# Minibinder variants against the BAR domain of human Rho GTPase-activating protein 17

Target sequence: QTVGRAEKTEVLSEDLLQIERRLDTVRSICHHSHKRLVACFQGQHGTDAERRHKKLPLTALAQNMQEASTQLEDSLLGKMLETCGDAENQLALELSQHEVFVEKEIVDPLYGIAEVEIPNIQKQRKQLARLVLDWDSVRARWNQAHKSSGTNFQGLPSKIDTLKEEMDEAGNKVEQCKDQLAADMYNFMAKEGEYGKFFVTLLEAQADYHRKALAVLEKTLPEMRAHQDKWAE

Starting binder sequence: GLDKIKDRFISKAEDKESLSEDDREEQTKLLKELFDKLKDSDEFSDDEYFELVKKYALKIIDVFDDDFSFAHDLFIELIQYRLS

The predicted pose of the binder on its target:
């Protein structure tokens, strides 16, 4: 019956401690990933593709070409600017759609994991620490009152009964919190593979975007060359 | 006494490799604040003493990248000192 360290409550099993360390790592990865993905959009924002499209530098280039082509009608340069400008505008549209998809399907869920889901589990862990300290404190008070009632005239049964009730309640709160925290940690581990799928989705989205961008260019280059050939005639 | 407990936990905090140099200094400062307030603890009720020690143990858990064990050991030793 060691007064101090033998009364120290074991809070988490070694398995759960390993999960706790993993939560910190996954939170950091998700936090940095969503921030870096947003940075890839050069600070562009907006909730729909049309708004993003209008703000892209590539759109401004396309508009300058299209405007210039109307001032150079019936010339090779005018036709080149029209065709190139149309292609650059379509590339800007495809990029804006890509950025909205990545934000909605990857950035936002990674943000949710890093800034909501994992912090909620970590908050429960800190609550458990608070409940354990409360329980240890009440146990110490009960022990003191029990010693006093055995040696002095002020040992009141009602104070001891009150502390016993508080001790039982505090112990129940610790056990309930431990059970809920363990469940939340194991549920997180069971879902961890699903979090990895966001990175597959990212690469698939990037492949799809590049395929669409390439298709625009593969259509446009023969048109440009045809303009050149017609001029040489 | 309290001075021996203080010296032991200050030493542990100053040597804690899991914290940055700035965090080690802040945790040491927090421990010194606690033990300065405990110098007047003979005037405290038991409830006041327990709440003060709990407050600082929770600060260590919440504010610093530290495991629960250090703060819990501090809490238990100070509670036992009071009850002895």
């Amino acid at each position: 019956q060691t007064v101090g360290r033998a009364e120290k409550t074991e809070v988490l099993s070694e398995d759960l401690l390993q999960i706790e360390r993993r939560l910190d790592t996954v939170r950091s990865i998700c936090h940095h990933s969503h921030k870096r993905l947003v940075a890839c959009f050069q600070g562009q924002h907006g909730t729909d593709a049309e708004r993003r499209h209008k703000k892209l530098p590539l759109t401004a280039l396309a508009q300058n070409m299209q405007e210039a082509s109307t001032q150079l009608e019936d010339s090779l340069l005018g036709k080149m600017l029209e065709t190139c400008g149309d292609a650059e505008n379509q590339l800007a549209l495809e990029l804006s759609q890509h950025e909205v998809f990545v934000e909605k399907e990857i950035v936002d869920p990674l943000y949710g994991i890093a800034e909501v889901e994992i912090p909620n589990i970590q908050k429960q862990r800190k609550q458990l620490a608070r409940l354990v300290l409360d329980w240890d404190s009440v146990r110490a008070r009960w022990n003191q009152a029990h010693k006093s009632s055995g040696t002095n005239f002020q040992g009141l049964p009602s104070k001891i009964d009150t502390l016993k009730e508080e001790m039982d309640e505090a112990g129940n709160k610790v056990e309930q919190c431990k059970d809920q925290l363990a469940a939340d940690m194991y549920n997180f581990m069971a879902k961890e593979g699903e979090y990895g799928k966001f990175f597959v989705t990212l690469l698939e989205a990037q492949a799809d975007y590049h395929r669409k961008a390439l298709a625009v260019l593969e259509k446009t280059l023969p048109e440009m060359r045809a303009h050149q050939d017609k001029w040489a005639e | 006494g309290l001075d021996k407990i203080k010296d032991r936990f200050i030493s542990k905090a100053e040597d804690k490799e899991s914290l940055s140099e700035d965090d080690r200094e802040e945790q040491t400062k927090l421990l010194k604040e606690l033990f300065d307030k405990l110098k007047d603890s003979d005037e405290f009720s038991d409830d006041e003493y327990f709440e003060l020690v709990k407050k600082y143990a929770l600060k260590i858990i919440d504010v610093f990248d530290d495991d629960f064990s250090f703060a819990h050991d501090l809490f238990i030793e100070l509670i036992q000192y009071r009850l002895s």

The target site combines a helical surface, where Ala129 and Leu133 lie among charged residues, with an N-terminal loop bearing Lys8. The 84-residue binder approaches through helices 3 and 4, gathering Lys54, Leu58, Phe68, His72 and Phe75 around target Leu133.

All structures and binding effects described here are computed predictions, not measurements. Every mutation is in the binder, and each variant is built from and compared with the incumbent, the best design so far.

## Variant 1

Aspartate 47 to alanine, aspartate 62 to glutamate, histidine 72 to tyrosine and aspartate 73 to tyrosine together rank far lower than the start. No reliable complex is predicted. Previously, Asp47 and Asp73 formed salt bridges with target Arg141 and Lys8, and His72 hydrogen-bonded to target Asp136. Removing these groups while adding bulky rings may be responsible.

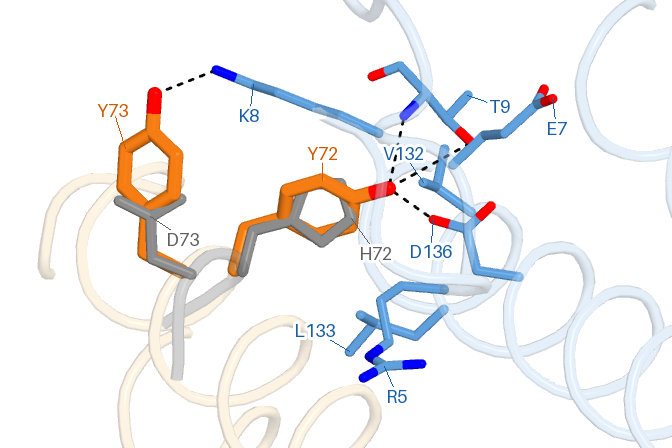
Histidine 72 and aspartate 73 to tyrosine near target Lys8 and Asp136, with old side chains gray, new ones orange and target residues blue. These views use one predicted model apiece and draw its polar contacts as dashes; only those that persist from model to model count as bonds in the text.

## Variant 2

Aspartate 47 to glutamate, phenylalanine 68 to leucine and glutamine 80 to tryptophan leave the ranking about level. Glu47 preserves the bridge to target Arg141. On helix 4, Leu68 trades target Val11, Val132 and Leu133 for Arg125, while Trp80 rests against target Arg5. Gains and losses may cancel.

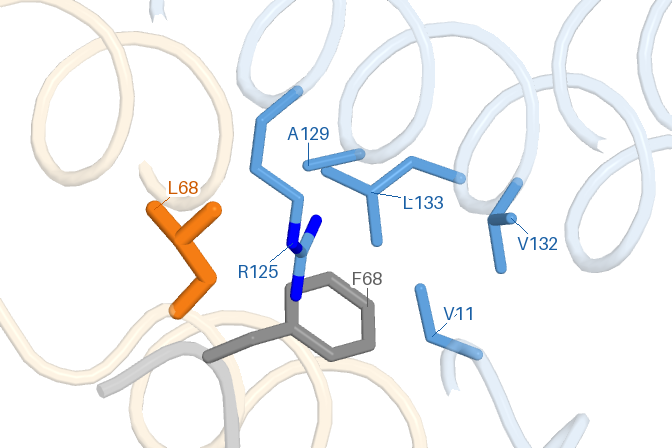
Phenylalanine 68 to leucine, with target Val11, Arg125 and Ala129.

## Variant 3

With alanine 57 to leucine, leucine 58 to isoleucine, histidine 72 to serine and glutamine 80 to asparagine, the calculation shows no clear preference. Ile58 and Ser72 lose contact with target Leu133, and the hydrogen bond to target Asp136 disappears. Asn80 bonds to the backbone of target Ala6, possibly compensating.

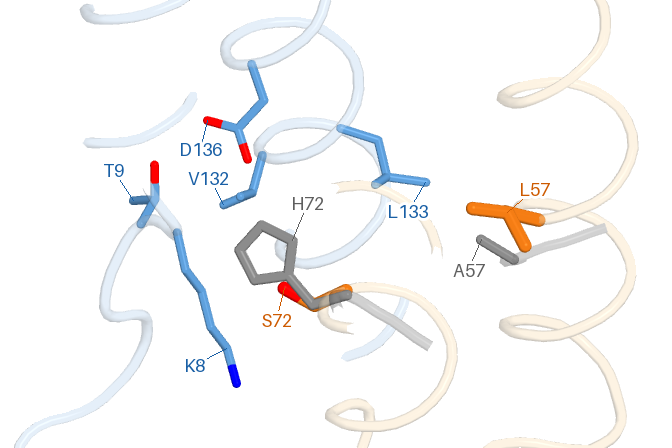
Histidine 72 to serine and alanine 57 to leucine, with target Lys8, Leu133 and Asp136.

## Variant 4

Aspartate 47 to tryptophan, lysine 54 to asparagine and leucine 58 to aspartate, all on helix 3, roughly match the incumbent in silico. Salt bridges to target Arg141 and Asp134 go. In exchange, Trp47 lies against target Arg141, Lys159 and Leu163, and Asp58 pairs with target Arg130.

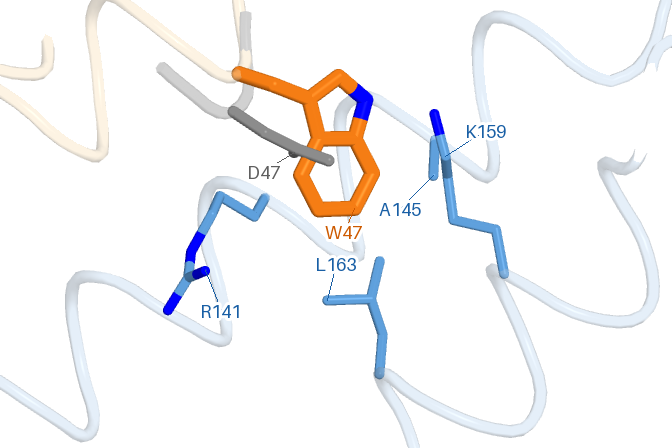
Aspartate 47 to tryptophan near target Arg141, Lys159 and Leu163, with the old binder overlaid on the new pose.

## Variant 5

Leucine 58 to tyrosine, phenylalanine 75 to leucine and leucine 83 to phenylalanine make little difference to the ranking, so the start remains the incumbent. The binder shifts, and Tyr58 hydrogen-bonds to target Asp134. Leu75 keeps target Leu133 but loses Ser137, suggesting that a smaller hydrophobic residue can serve here.

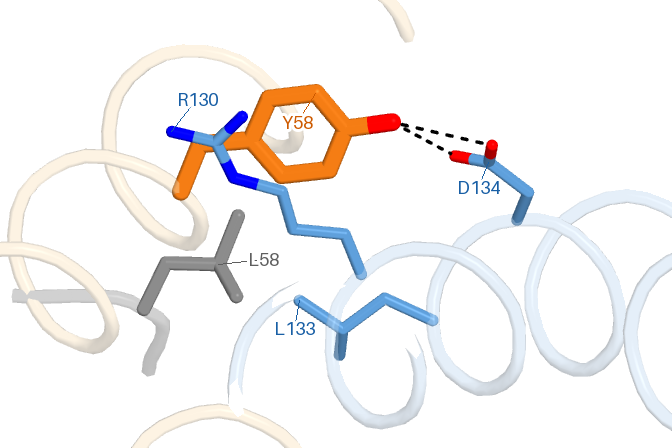
Leucine 58 to tyrosine, with target Arg130, Leu133 and Asp134.

## Variant 6

Glutamate 51 to lysine, phenylalanine 68 to glutamate and glutamine 80 to asparagine are favored by the calculation and carried forward. Glu68 exchanges much of the ring's hydrophobic contact for a salt bridge to target Arg125, despite the like charge of target Glu20 nearby. The shorter amide of Asn80 bonds to the backbone of target Ala6, while Lys51 has no stable partner. Both polar links plausibly help, although neither is isolated.

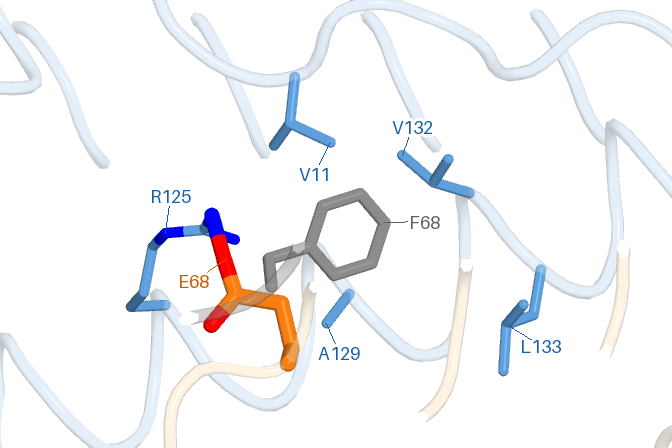
Phenylalanine 68 to glutamate, with target Arg125, Ala129 and Leu133.

## Variant 7

Lysine 54 to asparagine, aspartate 62 to glutamate, phenylalanine 64 to glutamine and asparagine 80 to tyrosine are strongly disfavored by the calculation. The binder cannot be placed reliably. In the incumbent, Lys54, Asp62 and Asn80 engage target Asp134, Arg130 and Ala6, respectively. Since Asn54 is tolerated in variant 4, the cost may come from disturbing several links together.

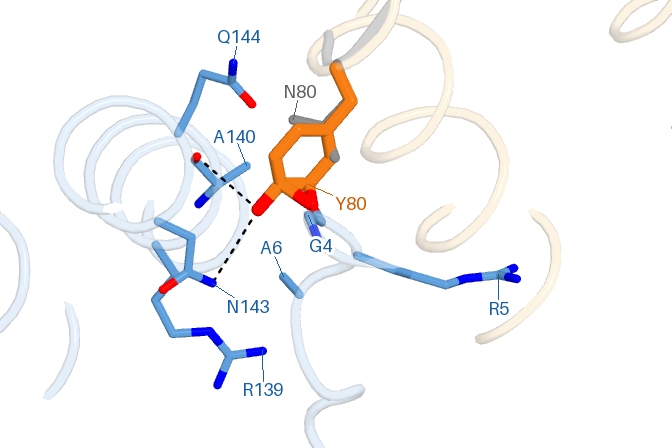
Asparagine 80 to tyrosine near target Arg5 and Ala6, with the old binder overlaid on the new pose.

## Variant 8

With isoleucine 61 to leucine, phenylalanine 64 to glutamate and phenylalanine 75 to lysine, the modelled interface deteriorates sharply, leaving no trustworthy arrangement. Phe75 had covered target Leu133, Asp136 and Ser137, and Ile61 had met target Ala129 and Leu133. Placing a charge against that leucine is a plausible cause, though the other mutations may contribute.

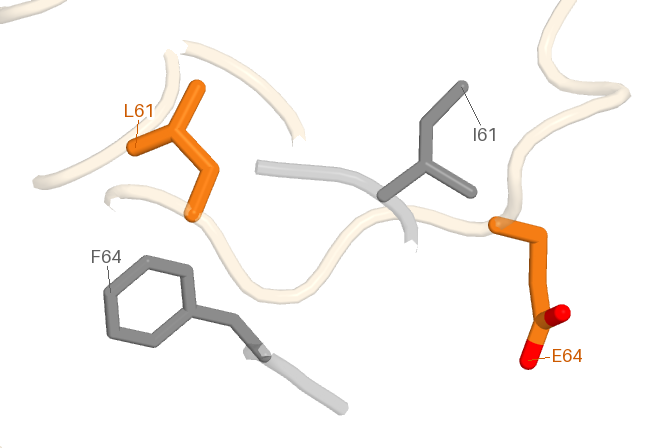
Isoleucine 61 to leucine and phenylalanine 64 to glutamate, with the old binder overlaid on the new pose.

## Variant 9

Phenylalanine 50 to glutamate, lysine 54 to threonine and serine 69 to aspartate underperform in silico. Glu50 bridges to target Arg141, but binder Asp47 loses that same pairing, and Thr54 gives up the bridge to target Asp134. A new bridge from Asp69 to target Lys8 apparently cannot offset these losses and the missing aromatic ring.

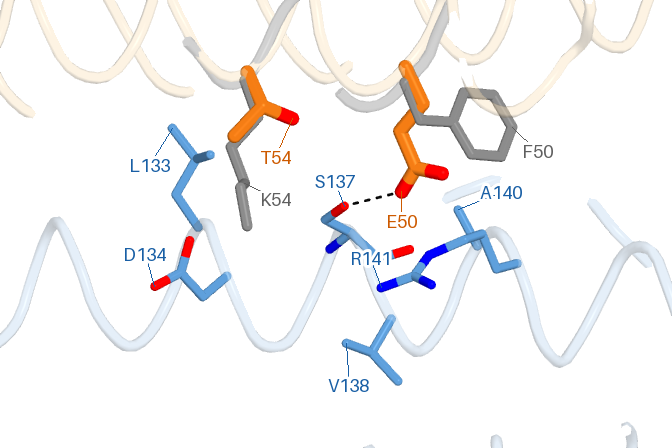
Phenylalanine 50 to glutamate and lysine 54 to threonine, with target Asp134, Ser137 and Arg141.

## Variant 10

Aspartate 3 to glutamate, glutamate 68 to glutamine, histidine 72 to serine and isoleucine 76 to valine rank lower. Gln68 reduces the salt bridge with target Arg125 to a hydrogen bond, and Ser72 loses target Leu133 and Asp136. Val76 still meets the target loop, and position 3 lies outside the interface. Because Ser72 is tolerated in variant 3, the combined losses may matter.

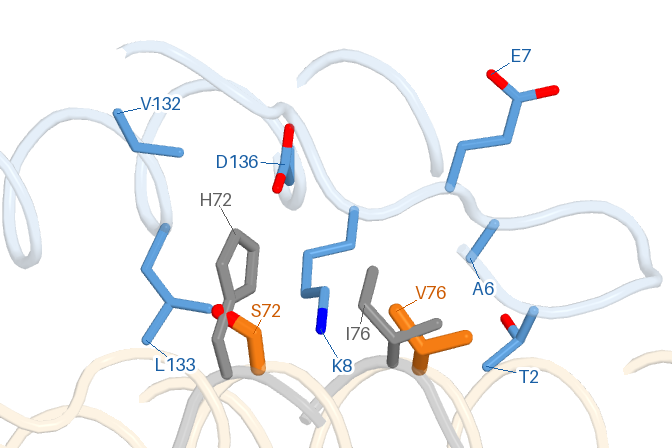
Isoleucine 76 to valine and histidine 72 to serine, with target Ala6, Lys8 and Asp136.

## Variant 11

The ranking hardly moves with histidine 72 to alanine, isoleucine 76 to valine and isoleucine 79 to valine. These smaller helix 4 residues still reach target Lys8 or Ala6. Ala72 cannot hydrogen-bond to target Asp136 as histidine does, suggesting that this bond is dispensable.

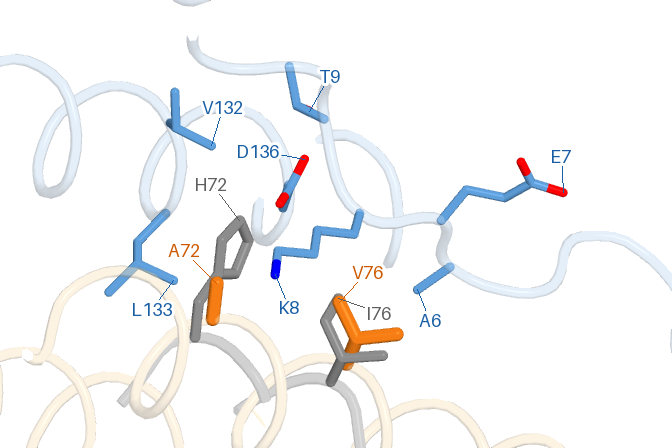
Histidine 72 to alanine and isoleucine 76 to valine, with target Lys8, Leu133 and Asp136.

## Variant 12

Aspartate 47 to glutamine, histidine 72 to glutamine and serine 84 to tyrosine rank about level with variant 6, which remains the incumbent. Gln47 touches target Arg141 without pairing charges. Gln72 redirects its hydrogen bond to the backbone of target Thr9, and Tyr84 reaches the target's N-terminus, neither with evident net benefit.

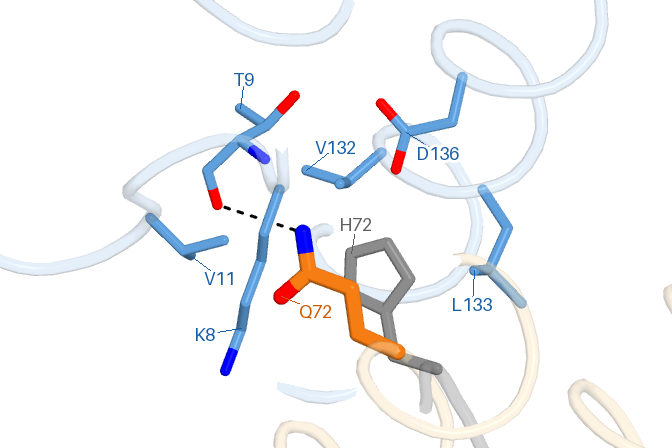
Histidine 72 to glutamine, with target Lys8, Thr9 and Asp136.

## Variant 13

Arginine 8 to lysine, aspartate 66 to lysine, serine 69 to aspartate and isoleucine 79 to valine outperform the incumbent in silico and are retained. Reversing the charge at loop position 66 creates a salt bridge to target Asp24. Asp69 turns a hydrogen bond with target Lys8 into a salt bridge, and binder Glu68 pairs with target Lys126 in place of Asp65. Val79 only grazes target Ala6, and binder position 8 has no lasting contact, so better charge matching is the likeliest explanation.

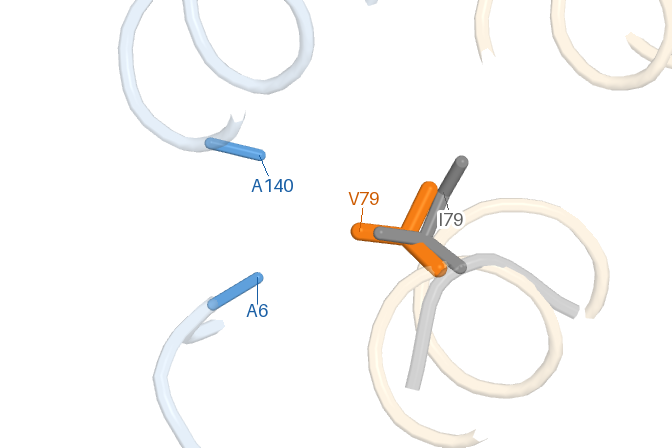
Isoleucine 79 to valine, with target Ala6 and Ala140.

## Variant 14

Phenylalanine 50 to leucine, lysine 54 to asparagine and alanine 57 to valine rank far lower, yielding no dependable complex. Phe50 had rested against target Ala140 and Arg141, while Lys54 had met target Leu133 and Asp134. As in variant 9, changing both positions appears costly, but their shares cannot be separated.

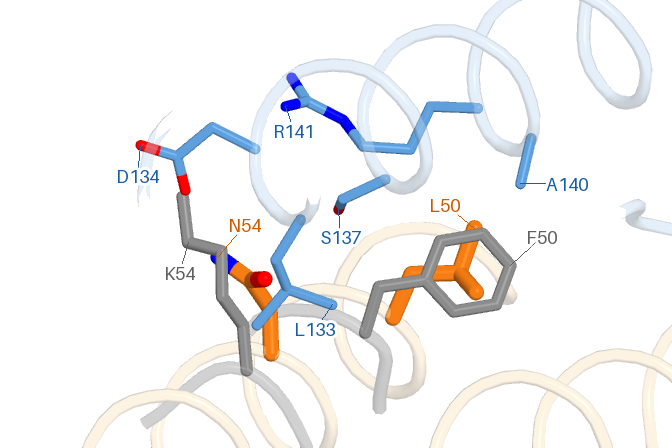
Phenylalanine 50 to leucine and lysine 54 to asparagine, with target Asp134, Ala140 and Arg141.

## Variant 15

With aspartate 15 to lysine, threonine 28 to isoleucine and phenylalanine 64 to glycine, the modelled interface improves slightly, and all three are kept. Positions 15 and 28 make no persistent target contact, and Gly64 retains the loop's backbone hydrogen bond to target Lys126. Binder Lys54 and Ala57 gain contacts along the target helix, while Glu68 loses its bridge to target Lys126. These changes do not clearly explain the gain.

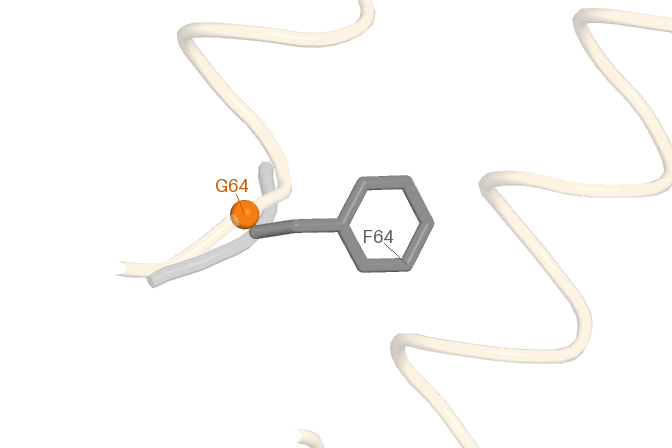
Phenylalanine 64 to glycine, with no target residue near enough to draw.

## The resulting design and what the target favors

Variant 15 is the overall best, combining its mutations with those of variants 6 and 13. It ranks far higher than the start, and its interface is predicted with moderate confidence.

Final binder sequence: GLDKIKDKFISKAEKKESLSEDDREEQIKLLKELFDKLKDSDEFSDDEYFKLVKKYALKIIDVGDKDEDFAHDLFIELVNYRLS

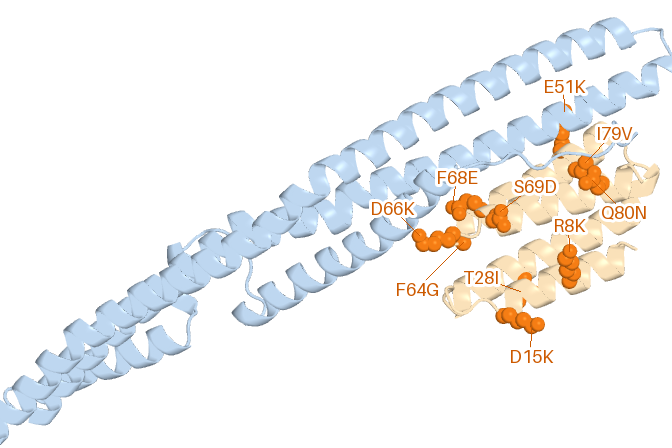
The final complex, with the target pale blue, the binder pale orange and side chains that differ from the start as orange spheres.

The predictions favor a hydrophobic center, with binder Leu58, Ile61 and Phe75 around target Leu133, and Phe50 against target Ala140 and Arg141. Around it they favor complementary charges: lysines at binder positions 54 and 66 for target Asp134 and Asp24, and acids at 47 for target Arg141, at 62 for target Arg130, and at 69 and 73 for target Lys8. Binder Asn80 suits the backbone of the target loop. Glutamate is retained at position 68, although its salt bridges do not persist.

Binder positions 47, 58 and 72 tolerate several replacements in silico. The calculations disfavor combinations that replace Phe50 and Lys54 together, put lysine at 75, install tyrosines at 72 and 73, or disturb the polar links at 54, 62 and 80 at once. Because every variant carries several mutations, these preferences for individual positions remain inferences.